Student: The target is an archaeal thioredoxin: MSSPEATSAPIHVESSDHLDELITDHEVVLVDYHAEWCGPCKMLEPTVEEIAEETDAVVAKVDIDELQELARSQQIRSVPTLQFYAHGEQLKEVIGVQSKEDLVDIIDAAA

The starting minibinder has 88 residues: GILPKNVQKKLFERTSKIFDELFDKYKKYDTRILRAAKSYLQNYGMKDPEVFLNYLNELLKDPKYSEKQKEILKEFIEKFKELLKEFQ

Where do they meet?

Tutor: The binder's second helix lies against target Trp37, Pro40 and the loop from Ile76 to Val79, while binder Asp20 and Asp24 form salt bridges with target Arg77. These structures are modeled, so every effect on binding is a prediction, not a measurement.

Student: Does the first step, S39T in helix 2, push affinity up or down?

Tutor: Down sharply, in the prediction. Binder Ser39 nestles against target Trp37, Ser78 and Val79, hydrogen-bonding to the Val79 backbone. Threonine yields no reliable placement, perhaps because its extra methyl has no room.

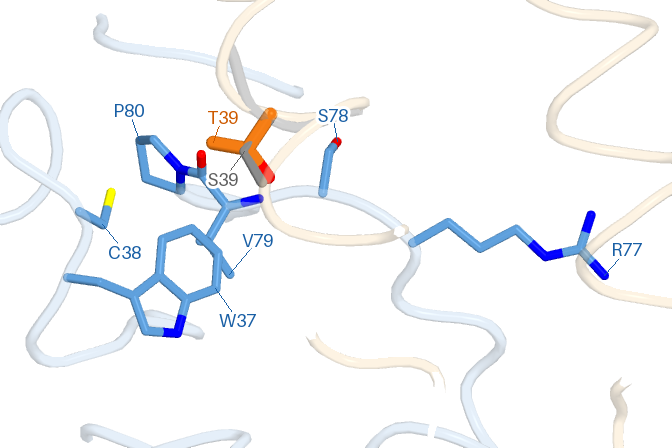
S39T overlaid on the earlier pose, with the old side chain gray, the new one orange, and target residues including Trp37 and Val79 blue. The close-ups each come from a single predicted structure, whose polar contacts are dashed; only those that persist from model to model count as bonds in the text.

Student: Is K38R, in the same helix, a gain, a loss or neutral?

Tutor: A predicted gain, making it the incumbent, the design we build on. Lysine rests against target Ser78, whereas arginine meets target Arg77. Their flat guanidinium groups may stack despite the shared charge.

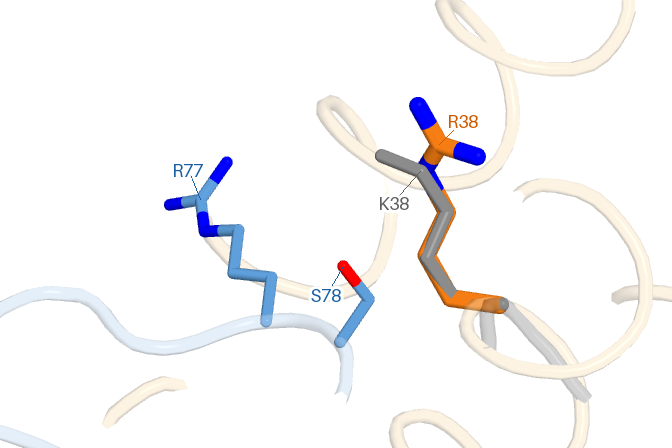
K38R beside target Arg77 and Ser78.

Student: Would you expect Y29G to loosen the binder's hold?

Tutor: Yes, severely, and the modeled pose becomes uncertain. Binder Tyr29 only grazes target Arg72, so contacts explain little. Glycine may leave its loop too flexible.

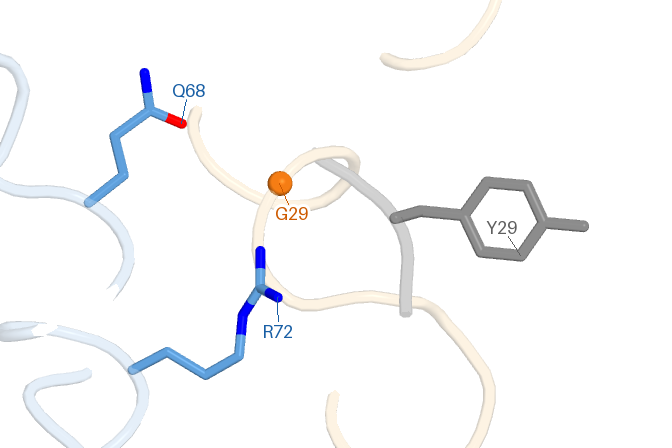
Y29G overlaid on the earlier pose, near target Gln68 and Arg72.

Student: Which way do F23N and R35K together move affinity?

Tutor: Far down, by prediction. Binder Phe23 in helix 1 and Arg35 in helix 2 both lean on target Arg77, and Arg35 hydrogen-bonds to the backbone of target Ile76. The variant has no dependable pose, and I can't separate the two changes.

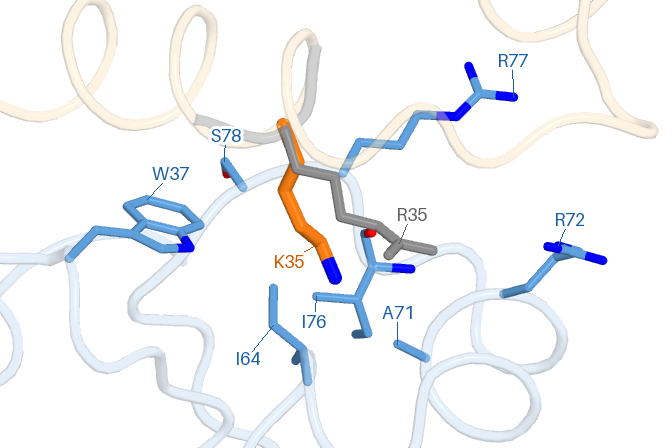
R35K overlaid on the earlier pose, near target Ile76 and Arg77.

Student: How would you label K27A with K68E?

Tutor: A computed gain, and both are kept. In a binder loop, Lys27 merely brushes target Arg72, while Ala27 hydrogen-bonds to it through the backbone. Binder position 68, in helix 4, has no lasting target contact either way, but either change could be responsible.

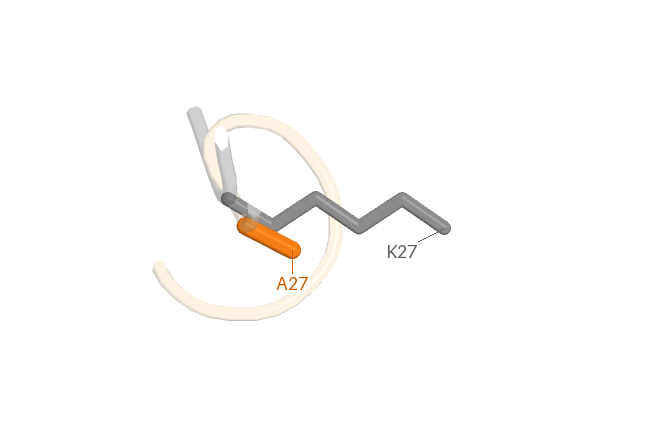
K27A, with no target residue close enough to draw.

Student: Should N43T weaken the grip?

Tutor: Yes, a large weakening is predicted. Binder Asn43, in helix 2, touches target Pro40 and hydrogen-bonds to the backbone of target Val79. Threonine keeps the proline contact but loses the bond, probably for lack of reach. Binder Tyr44 also leaves that proline.

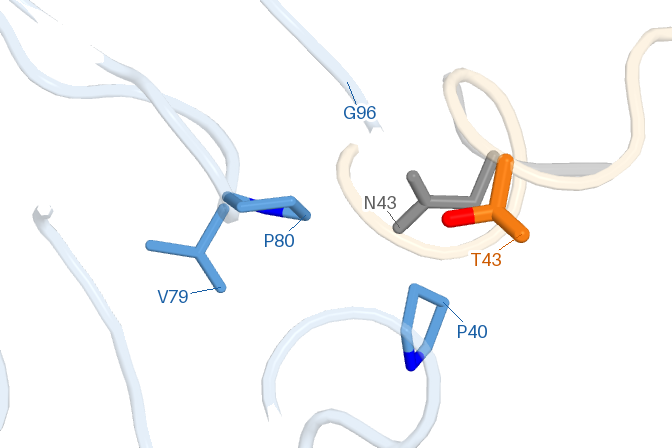
N43T beside target Pro40 and Val79.

Student: What's your opinion of R35I: affinity up or down?

Tutor: Up, as modeled, giving a new incumbent. The arginine's bond to the target Ile76 backbone goes, but isoleucine fits against target Trp37, Ile64, Arg77 and Ser78, suggesting this patch prefers a nonpolar group. Binder Arg32 also gains a salt bridge to target Asp65.

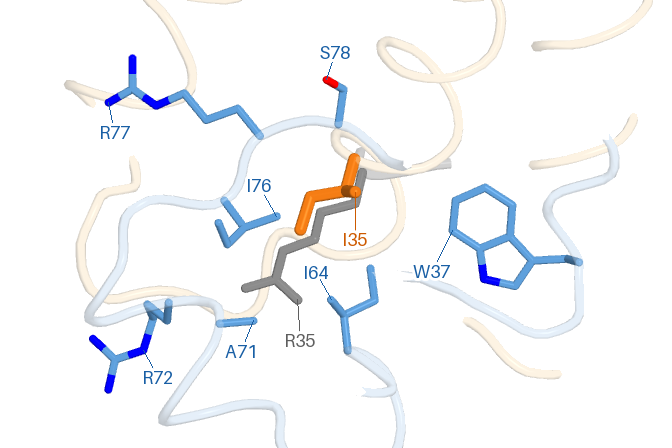
R35I among target Trp37, Ile64, Arg77 and Ser78.

Student: Gain, loss or neutral for I35E with N43Y?

Tutor: A heavy predicted loss, with no trustworthy pose. Glutamate brings charge to that greasy patch, and tyrosine replaces the amide bonded to target Val79. Either could do the damage.

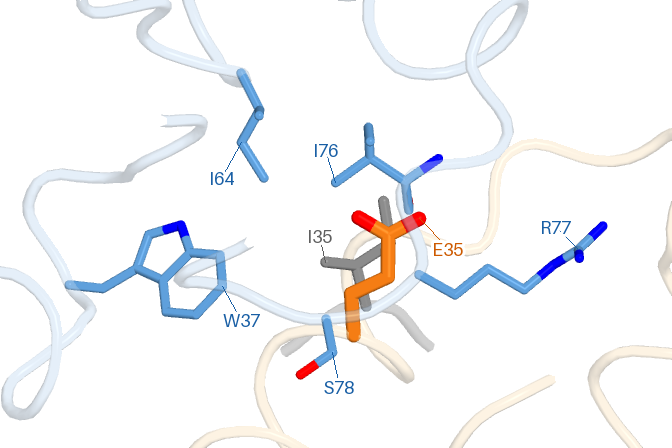
I35E near target Trp37, Ile64 and Arg77.

Student: Would K28R with Y65L loosen the hold?

Tutor: Yes, it's expected to loosen. Both sit in binder loops. Position 28 makes no steady target contact before or after, and leucine loses the tyrosine's faint touch on target Trp37. That hardly explains the result.

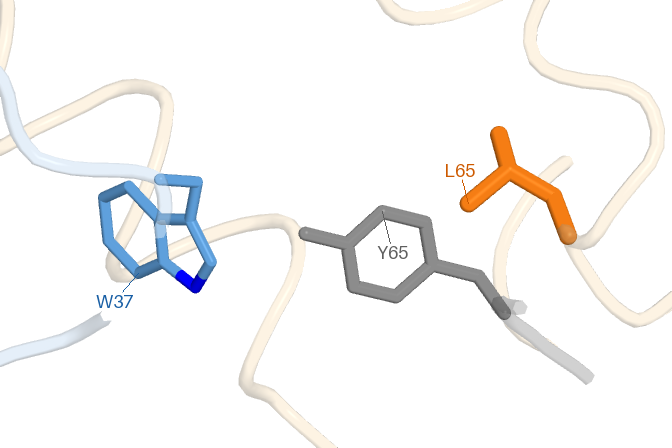
Y65L near target Trp37.

Student: Does F23I raise or lower affinity?

Tutor: It lowers predicted affinity. Isoleucine still meets target Arg77, but binder Ile35 loses target Trp37, Ile64 and Ser78. The phenyl ring may help position the neighboring helix.

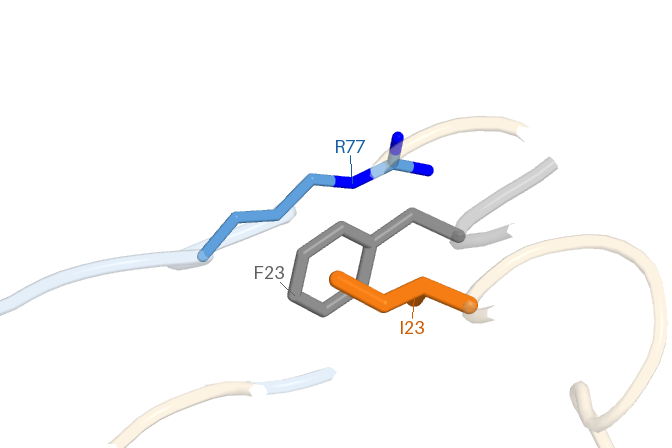
F23I beside target Arg77.

Student: What label fits S39R with N43S?

Tutor: A large computed loss, without a convincing placement. Both binder side chains that bond to the target Val79 backbone are replaced. Arginine is plausibly too bulky and serine too short, though neither is tested alone.

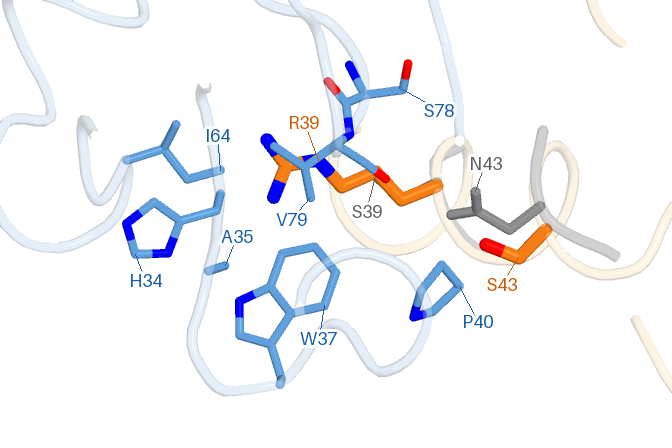
S39R and N43S overlaid on the earlier pose, near target Trp37, Pro40 and Val79.

Student: Do you expect A27P with Q42E to weaken binding?

Tutor: No, the predicted hold is about the same, so the incumbent stays. Proline, like alanine, skims target Arg72. In helix 2, glutamate lies against target Ser78 and Ile95, as the similarly shaped glutamine does.

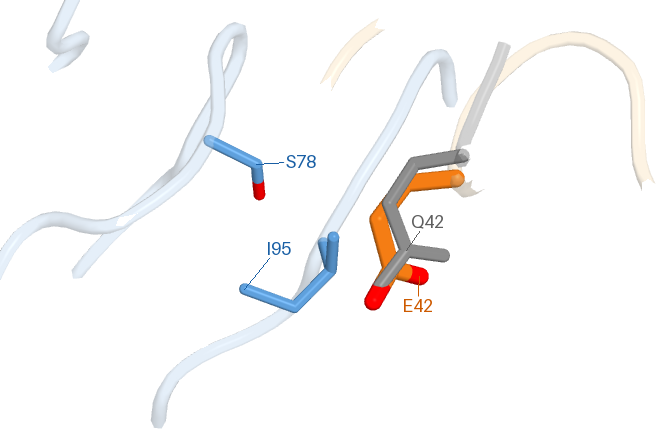
Q42E beside target Ser78 and Ile95.

Student: Up or down for K9E with F23Y, both in helix 1?

Tutor: Down, the prediction says. Tyrosine stays against target Arg77 and adds a hydrogen bond to its backbone, while binder position 9 has no persistent target contact either way. The contacts don't explain the drop, and neither change is isolated.

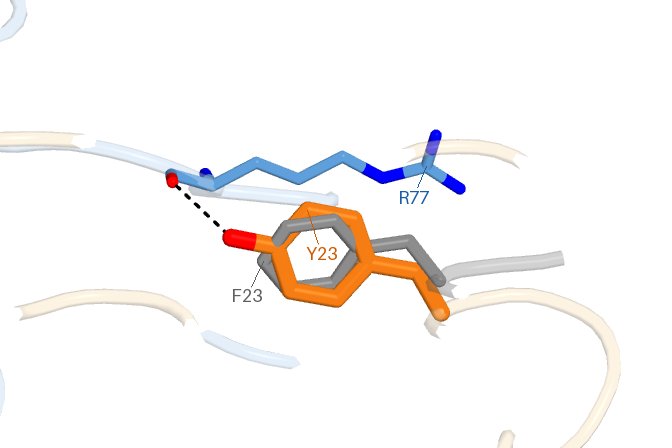
F23Y beside target Arg77.

Student: Is N43L a gain, a loss or neutral?

Tutor: A large modeled loss. Leucine is close to asparagine in size and still touches target Pro40, but cannot hydrogen-bond to target Val79. Binder Tyr44 again loses the proline. I infer that the amide matters more than bulk.

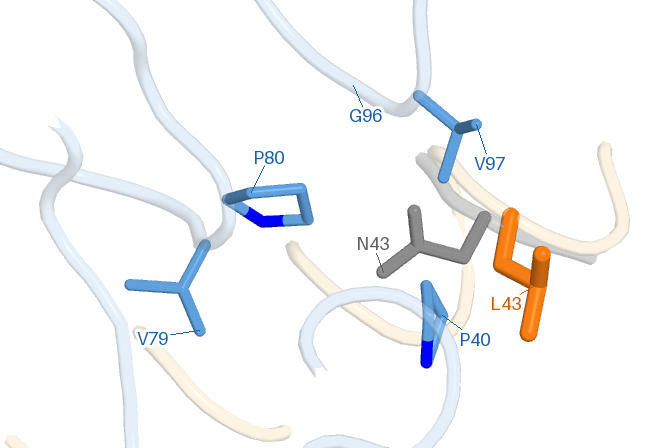
N43L beside target Pro40 and Val79.

Student: Would D30Y with R32H loosen the grip?

Tutor: No, computed binding barely moves, and the incumbent stands. The binder's loop Asp30 grazes target Gln68, whereas tyrosine covers target Ile64, Gln68 and Ala71 and adds hydrogen bonds. In helix 2, histidine turns the salt bridge with target Asp65 into a hydrogen bond. The effects may cancel.

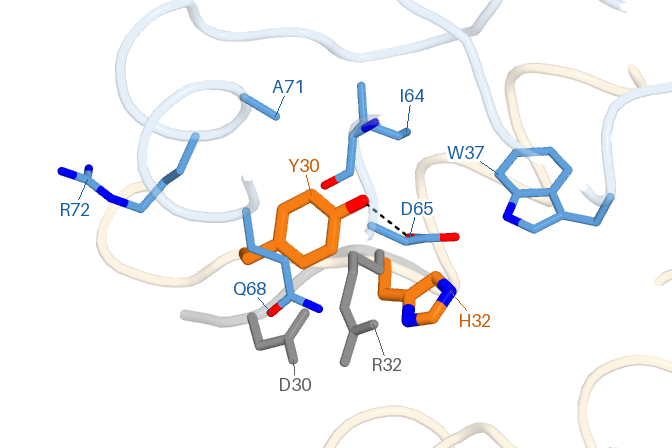
D30Y and R32H near target Ile64, Asp65 and Gln68.

Student: Where do A36Y and N43Y, both in helix 2, push affinity?

Tutor: Steeply down, as modeled. Binder Tyr36 keeps alanine's contact with target Trp37 and adds hydrogen bonds to it and to target Asp65. Binder Tyr43 reaches target Met43 and Val97 but forfeits the Val79 bond. Binder Ile35 and Ser39 lose the tryptophan, so the rings may displace the helix.

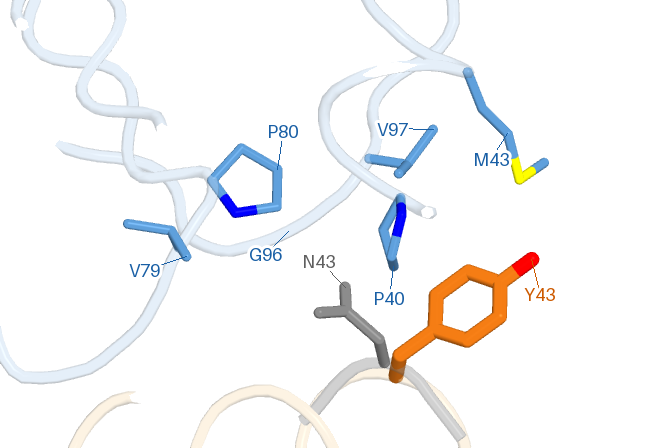
N43Y among target Pro40, Met43, Val79 and Val97.

Student: Which design comes out best overall?

Tutor: The one carrying K27A, R35I, K38R and K68E, predicted to bind far better than the start and with a confidently modeled interface: GILPKNVQKKLFERTSKIFDELFDKYAKYDTRILIAARSYLQNYGMKDPEVFLNYLNELLKDPKYSEEQKEILKEFIEKFKELLKEFQ

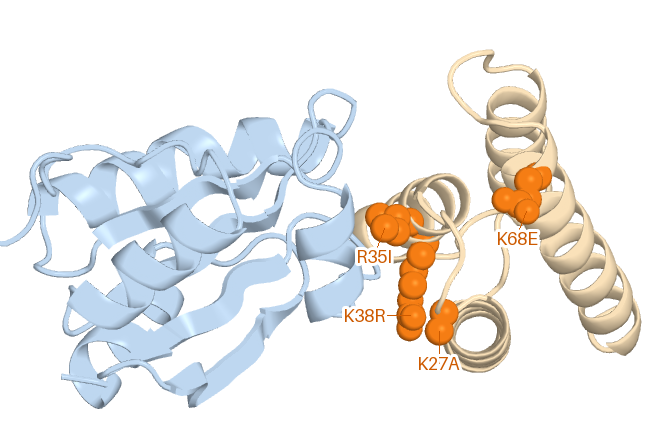
The final complex, with the target pale blue, the binder pale orange, and side chains differing from the start as orange spheres.

Student: So what does this target want from a binder?

Tutor: The predictions favor a helix that hydrogen-bonds to the target Val79 backbone through a small serine at binder position 39 and an asparagine at 43. They favor nonpolar isoleucine at binder position 35, against target Trp37 and Ile64. Around target Arg77, they favor the binder's Phe23 and Arg38. Salt bridges from binder Asp20, Asp24 and Arg32 complete the interface, though none is tested alone.

They argue against replacing binder Ser39, Asn43 or Phe23, since every variant that does so fares worse, and against glycine in place of binder Tyr29. Extra contacts from bulky rings are no assurance of better predicted binding, especially when a bond to target Val79 is lost.